Engineer: How does a nanobody grip a surface where acids, lysines and greasy side chains sit side by side? That is the problem at this site on a PfkB family carbohydrate kinase from Fusobacterium sp.

The target: EGIEVNGIEKDSSYETGRAYIYLKRDGESTISIFPGANNKLSPEDIEKNQNLFKNCSYCLISTEIPEPCIKKVIEIAKINNSKIILKPSSRKEVSNEILKEVEILVLNKTEFKLLSKNKKNIDEGGQYFLKNGVKNIIITSIKDGYTFINEEKIKKFSPINFPSLDITGSSDIFIATLASYLTKNFKLENSIEIAIYAAAFSTLHQGPSNGLMDRTSLEAYIEKVNPDLLKI

The starting nanobody: DVQLQASGGGSVQAGGSLRLSCVASQNLTDFQSVGWYRQVPGSQRERVALILGEFTVYAGSVEGRFTISRDNAKNSIYLQMNNLKPEDSAVYYCRAASDNVYWGQGTQVTVSS

This is the structural model for those sequences.
């Protein structure tokens, strides 16, 4: 049970990895994949569930899963015209074969340096990923501000200075929020900024809980501070 | 509306050189990204060279042979193409981007063996 669907159920309670698929029942959707319990996820498991990729706009790979599984996901996603959002948490490397298929790569600063072959700075690391075919790179940093890089621009988002009590799960919240707004046809930069707010709010509480992050509450806050973000 | 006017294409024998120019209708400093792309019939446009902020990205097939540059005072983007090969034959398009993406009309480069 490492697969979730959008609007039905979210598997949020495991200390082990899991794969989940984020699907919208009446339209475009997203899929999130991460390792299942005991790291037993196999390409065959993914293939058996390939019908869940139908009408899926985005496939999120949000934890470390075996590279053969990533390749199988990419294969099925291409058949279904799904785009890959990859967060390669805890990976030491990602092959160029995989990087060239990534629509949005989401990394913290440590991962960015490591996976870019220890490039010295954001410019050289960005150059590395763009040359290898990655379309969009997002460097997460609640404290220092996120950085977005693609072939059109480099944009640094201002940090949101909330008192941080617990950063656990904030990157997962970022990615889930990002995918949700992209599926609703929001512009990429707006979706990133909205997701930054969501991730920042998640750090105000200890633990993953506490009612902070439903869409209505998030959008009410955004309407007060930057309503243009909510325009498609 | 931003207009990009590309020129400098033509026919050349393999091993030769060409310099492409692209003149923008507004200040190049308004764009974070400027570059050159190329397309052969039946294929998608591919990135040849790009200036993004302070760094450049070259396609592997042209690295070491092509040089992209910009002249902000003349609102111009250049592509110096040396040691040309027949596989470099294509329509070359300049591109400038910030919040919006703008394309030039293209200039044909033909390299004969």
């Amino acid at each position: 049970e490492g697969i979730e669907v959008n609007g039905i159920e979210k598997d949020s309670s495991y200390e082990t990895g899991r794969a989940y698929i984020y699907l919208k029942r009446d339209g475009e959707s997203t899929i999130s994949i991460f390792p299942g319990a005991n790291n037993k996820l196999s390409p065959e498991d993914i293939e058996k569930n390939q019908n869940l990729f139908k009408n899926c706009s985005y496939c999120l790979i949000s934890t470390e899963i075996p590279e053969p599984c990533i390749k199988k996901v990419i294969e099925i996603a291409k058949i279904n015209n799904s785009k890959i959002i990859l967060k390669p948490s805890s990976r030491k490397e990602v092959s160029n074969e995989i990087l060239k298929e990534v629509e949005i790569l989401v990394l913290n600063k440590t991962e960015f340096k490591l996976l870019s072959k220890n490039k010295k700075n954001i410019d050289e690391g960005g150059q590395y990923f763009l040359k290898n075919g990655v379309k969009n790179i997002i460097i997460t940093s609640i404290k220092d501000g996120y950085t977005f890089i693609n072939e059109e621009k480099i944009k640094k988002f201002s940090p949101i200075n909330f008192p941080s009590l617990d950063i656990t799960g904030s990157s997962d919240i970022f990615i889930a929020t990002l995918a949700s707004y992209l599926t609703k046809n929001f512009k990429l930069e707006n979706s990133i900024e909205i997701a930054i707010y969501a991730a920042a709010f998640s750090t105000l509480h200890q633990g993953p809980s506490n009612g902070l992050m439903d869409r209505t509450s998030l959008e009410a806050y955004i309407e007060k501070v930057n309503p243009d973000l909510l325009k498609i | 509306d931003v207009q990009l006017q590309a020129s400098g294409g033509g026919s050349v024998q393999a091993g030769g050189s060409l310099r492409l120019s692209c003149v923008a209708s507004q200040n190049l400093t308004d764009f974070q990204s400027v570059g050159w792309y190329r397309q052969v019939p039946g294929s998608q446009r591919e990135r040849v060279a790009l200036i993004l902020g302070e760094f450049t990205v070259y396609a592997g097939s042209v690295e070491g042979r092509f040089t992209i540059s910009r002249d902000n005072a003349k609102n111009s983007i250049y592509l110096q193409m040396n040691n040309l090969k027949p596989e470099d034959s294509a329509v070359y398009y300049c591109r400038a981007a910030s919040d919006n993406v703008y394309w030039g009309q293209g200039t044909q480069v033909t390299v004969s063996s």

Analyst: It must pair charges and cover nonpolar patches across helix, strand and loop. Numbering runs sequentially along each chain, not by an antibody scheme. All structures and outcomes here are computed, and none is confirmed by experiment.

Engineer: How would you describe the impact of the binder mutations Q32E, L50V and Y58S?

Analyst: Strongly negative, the predictions say. In the starting design, Gln32 lies against target Lys153 and hydrogen-bonds to the Ile154 backbone, Leu50 touches target Glu151, and Tyr58 grazes target Lys131. The candidate has no reliable placement. Glutamate lacks glutamine's hydrogen-bond donor and valine has less reach than leucine, so either might contribute.

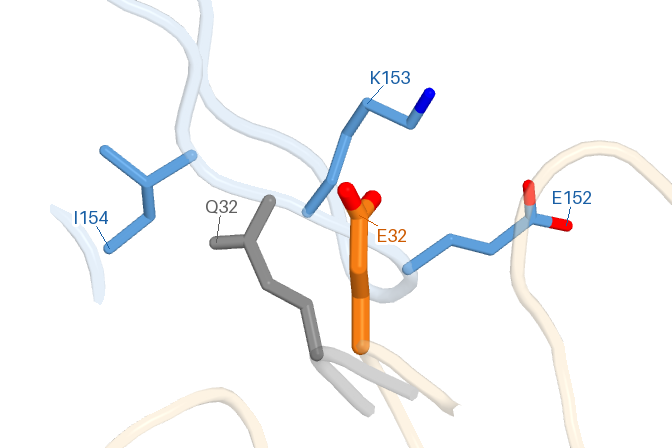
Q32E beside target Glu152, Lys153 and Ile154, with the old side chain gray, the new one orange and target residues blue. The close-ups each come from a single predicted structure, whose polar contacts are dashed; only those that persist from model to model count as bonds in the text.

Engineer: What happens to affinity with L52Y, V57T and V101L?

Analyst: Predicted affinity falls sharply, leaving no clear binding mode. Binder Leu52 rests against target Lys153 and Ile154, Val57 against Gln127 and Lys131, and Val101 against Glu152. Added bulk or a hydroxyl could disturb these nonpolar contacts, but the effects cannot be separated.

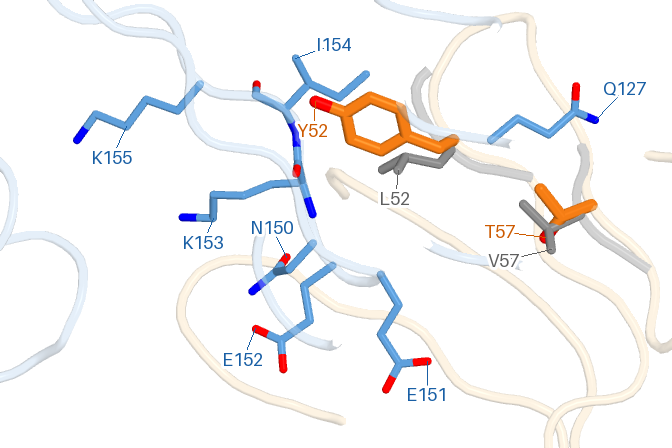
L52Y and V57T overlaid on the earlier pose, near target Gln127, Lys153 and Ile154.

Engineer: Should I expect L52Y with R95F to boost binding?

Analyst: No, expect a steep decline, with the docking uncertain. Arg95 in the binder's CDR3 forms salt bridges with target Glu151 and Glu152. Phenylalanine cannot balance those charges, though the tyrosine is again a suspect.

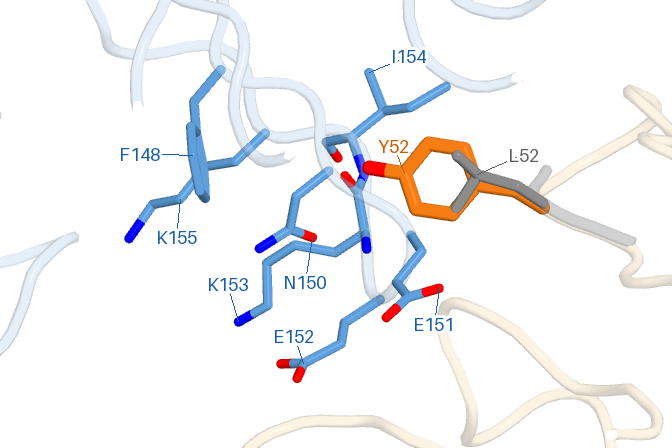
L52Y overlaid on the earlier pose, near target Lys153 and Ile154.

Engineer: Evaluate L52E, R95K and D99E: better binder, worse binder, or equivalent?

Analyst: A much worse binder is predicted, without a settled orientation. Glu52 would bring charge beside target Ile154. The other mutations keep their charges but alter geometry, which may strain binder Arg95's pairing with the glutamates and Asp99's salt bridge to target Lys153.

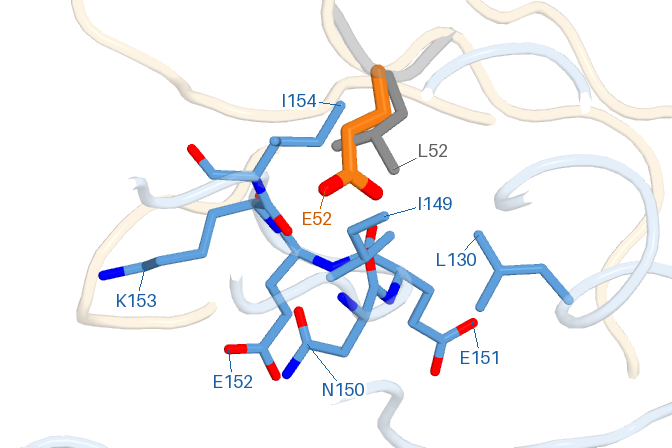
L52E overlaid on the earlier pose, near target Lys153 and Ile154.

Engineer: What is the impact of S33G, G53R and V57I?

Analyst: Positive, most likely, and this candidate becomes the running best. In CDR1, Ser33's hydrogen bond to the target Glu151 backbone gives way to a backbone-to-backbone bond between Gly33 and Glu152. In CDR2, Gly53 has no lasting contact, whereas Arg53 forms a salt bridge with target Asp123 and leans on Ile154. Ile57 keeps valine's contacts and also reaches target Leu130. Charge pairing and extra nonpolar cover plausibly both help, but the credit is shared.

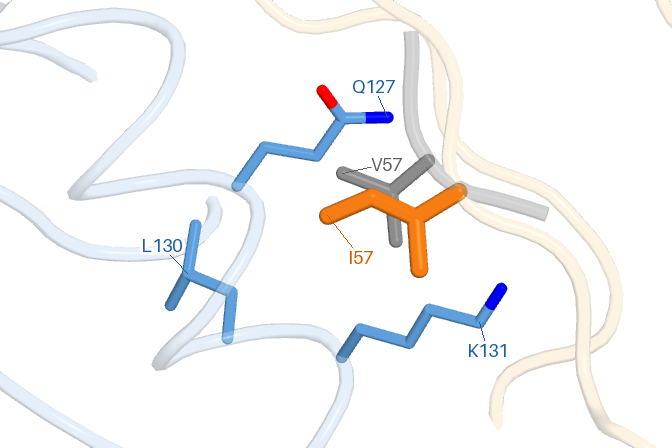
V57I beside target Gln127, Leu130 and Lys131.

Engineer: What happens to affinity when L52I, S98T and V101I go into that design?

Analyst: Computed affinity drops steeply, and no dependable complex emerges. Binder Ser98 hydrogen-bonds to target Lys153 through its backbone, which threonine also has, and the other mutations stay nonpolar. The contacts don't explain this loss.

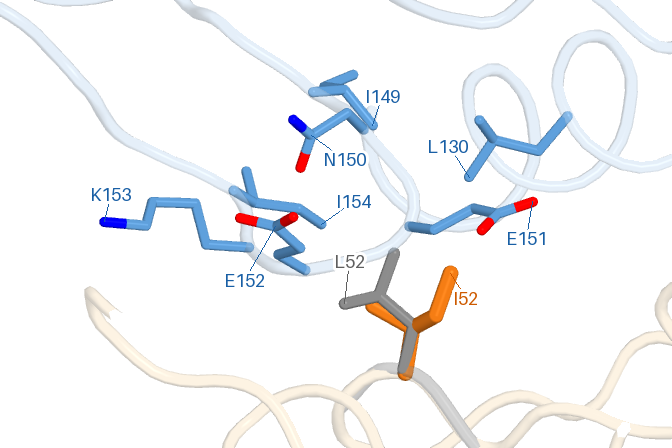
L52I beside target Glu152, Lys153 and Ile154.

Engineer: Should I expect a boost from Q32K, S98T and D99S?

Analyst: No, expect a large decline and no well-defined fit. All three binder positions contact target Lys153. Lys32 would set a positive charge beside it while Ser99 gives up the salt bridge, so electrostatics is a reasonable suspect.

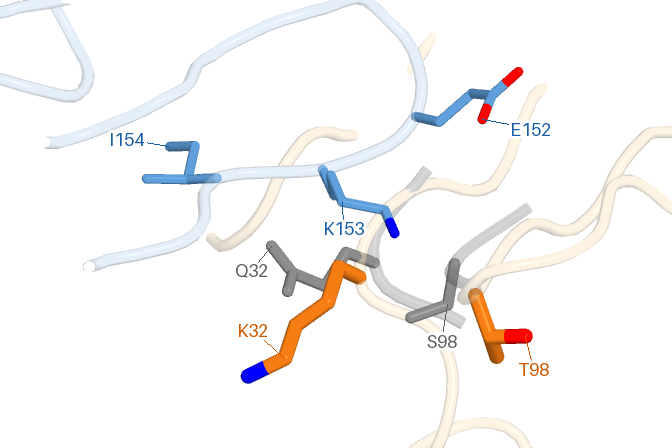
Q32K and S98T beside target Glu152, Lys153 and Ile154.

Engineer: Evaluate L52Y, Y58R and S98A: better, worse, or equivalent?

Analyst: Far worse, as modelled, with its position on the target unresolved. Arg58 could be repelled by target Lys131, and alanine might shift the backbone at binder position 98. Tyrosine at 52 again accompanies a loss, suggesting that its ring fits poorly where leucine meets target Ile154, though it never appears alone.

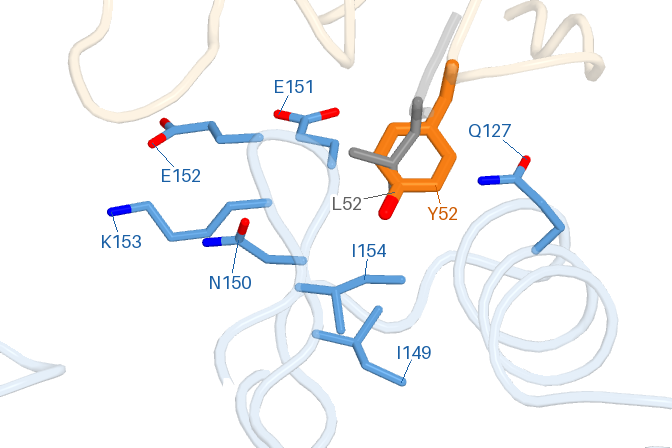
L52Y beside target Gln127, Lys153 and Ile154.

Engineer: How would you describe the impact of Q32N, I57Q and V101T?

Analyst: Very negative, most likely, and no convincing arrangement appears. Asparagine may be too short for binder Gln32's bond to target Ile154. Gln57 and Thr101 add polarity where nonpolar side chains meet target Leu130 and Glu152, respectively.

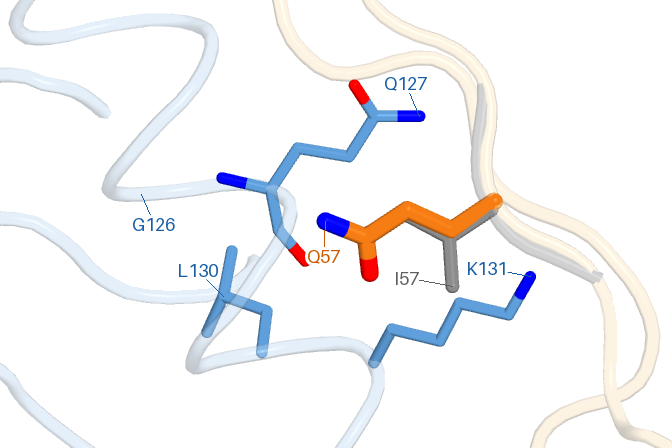
I57Q overlaid on the earlier pose, near target Gln127, Leu130 and Lys131.

Engineer: What happens to affinity with A97N and D99E?

Analyst: Predicted affinity falls a long way, and the docking becomes doubtful. Binder Ala97 sits against target Glu152, perhaps leaving little room for asparagine. The longer Glu99 may also misalign the salt bridge with target Lys153.

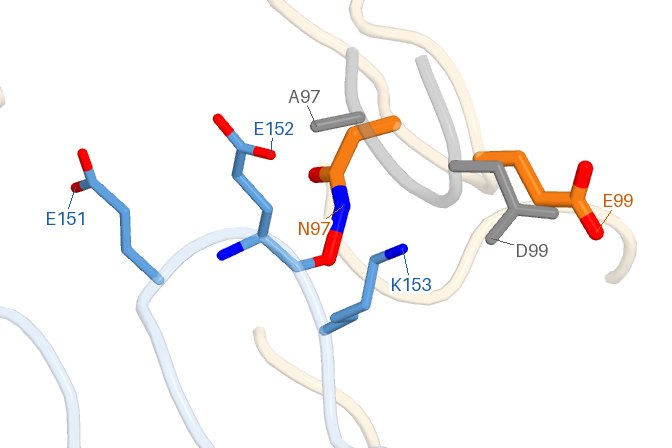
A97N and D99E beside target Glu151, Glu152 and Lys153.

Engineer: Should I expect R53V, E54R and R95H to boost binding?

Analyst: No, expect a severe decline, with no trustworthy placement. Arg54 would remove the repulsion between binder Glu54 and target Asp123. But valine cannot keep Arg53's salt bridge to that aspartate, and short, mostly neutral histidine is unlikely to serve both target glutamates as Arg95 does.

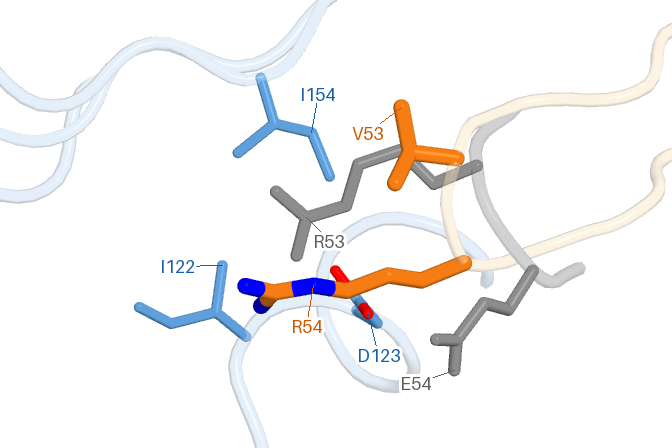
E54R and R53V overlaid on the earlier pose, near target Asp123 and Ile154.

Engineer: Evaluate L52I, E54S and F55Q: better, worse, or equivalent?

Analyst: A better binder by prediction, and the new running best. Ile52 keeps leucine's contacts with target Lys153 and Ile154, so it can be accommodated despite its earlier appearance in a loss. Neutral Ser54 only brushes target Asp123, ending the like-charge pairing. Gln55 meets target Asp123 and Gln127, as Phe55 does, and adds Glu124. A polar amide may suit that polar stretch of helix, though no mutation is isolated.

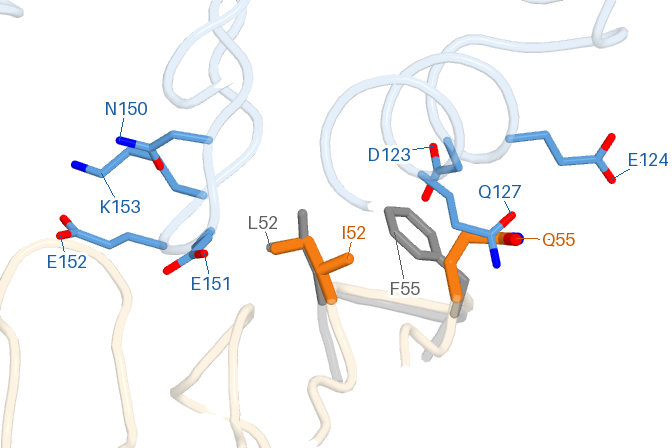
L52I and F55Q beside target Asp123, Glu124, Gln127 and Lys153.

Engineer: What is the impact of I57V and D99G on that design?

Analyst: Heavily negative, most likely, with no stable fit predicted. Valine could surrender binder Ile57's contact with target Leu130, but the starting design docks with it. I therefore suspect Gly99 more, since it removes the salt bridge to target Lys153 and may loosen CDR3.

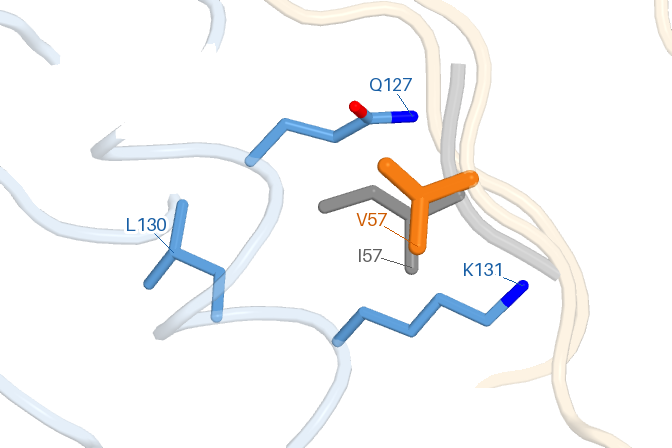
I57V overlaid on the earlier pose, near target Gln127, Leu130 and Lys131.

Engineer: What happens to affinity with V34L and I52L?

Analyst: Predicted affinity rises, and both mutations join the running best. The restored Leu52 touches target Lys153 and Ile154 just as isoleucine does, and neither valine nor leucine at binder position 34 keeps contact with the target. Subtle repacking is possible, but the contacts don't account for the gain.

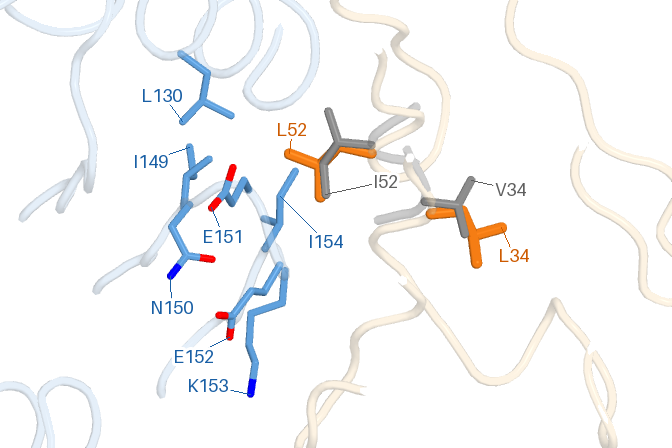
I52L and V34L, with target Glu152, Lys153 and Ile154.

Engineer: Should I expect a boost from Q32S, L52S and R53K?

Analyst: No, expect a major decline and an undetermined binding mode. All three binder residues contact target Ile154. The serines would cover less of it, and lysine may not reproduce Arg53's pairing with target Asp123. The running best stays.

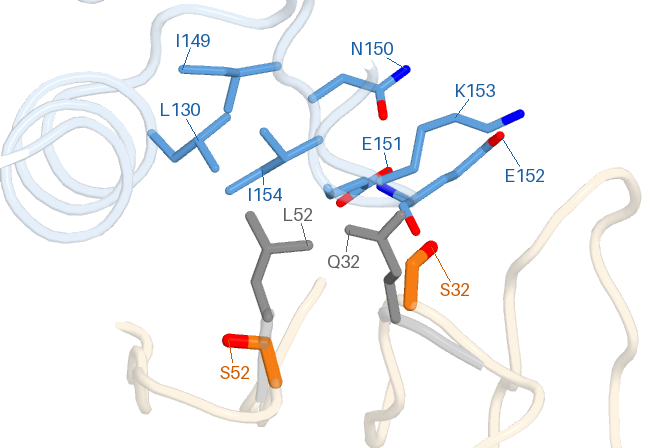
L52S and Q32S overlaid on the earlier pose, near target Lys153 and Ile154.

Engineer: Which design is best overall?

Analyst: The one carrying S33G, V34L, G53R, E54S, F55Q and V57I. It is predicted to bind far better than the start, with a confidently modelled interface.

Its sequence: DVQLQASGGGSVQAGGSLRLSCVASQNLTDFQGLGWYRQVPGSQRERVALILRSQTIYAGSVEGRFTISRDNAKNSIYLQMNNLKPEDSAVYYCRAASDNVYWGQGTQVTVSS

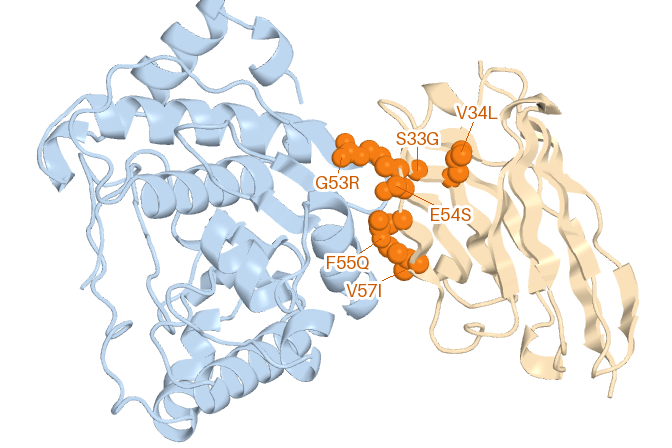
The whole final complex, with the target pale blue, the binder pale orange and side chains that differ from the start as orange spheres.

Engineer: So what does this target want from a binder?

Analyst: The predictions favor matched charges around close nonpolar contacts. Target Glu151 and Glu152 take binder Arg95, with framework Arg47 and Tyr37 also holding Glu151. Target Lys153 pairs with binder Asp99, Lys131 with Glu63, and Asp123 with Arg53.

Among the uncharged binder positions, they favor an aliphatic residue at 52, with leucine in the best design, and isoleucine at 57 to reach target Leu130. Neutral, polar Ser54 and Gln55 face the target's helix, while Gln32, Gly33, Thr56 and Ser98 make hydrogen bonds involving backbone. Leu50, Ala97 and Val101 sit against the two target glutamates.

They disfavor aromatic, charged or small polar residues at 52, polar ones at 57, and replacing Gln32, Arg95, Ser98, Asp99 or Val101, even conservatively. Because every candidate combines mutations, these are patterns rather than verdicts on single residues.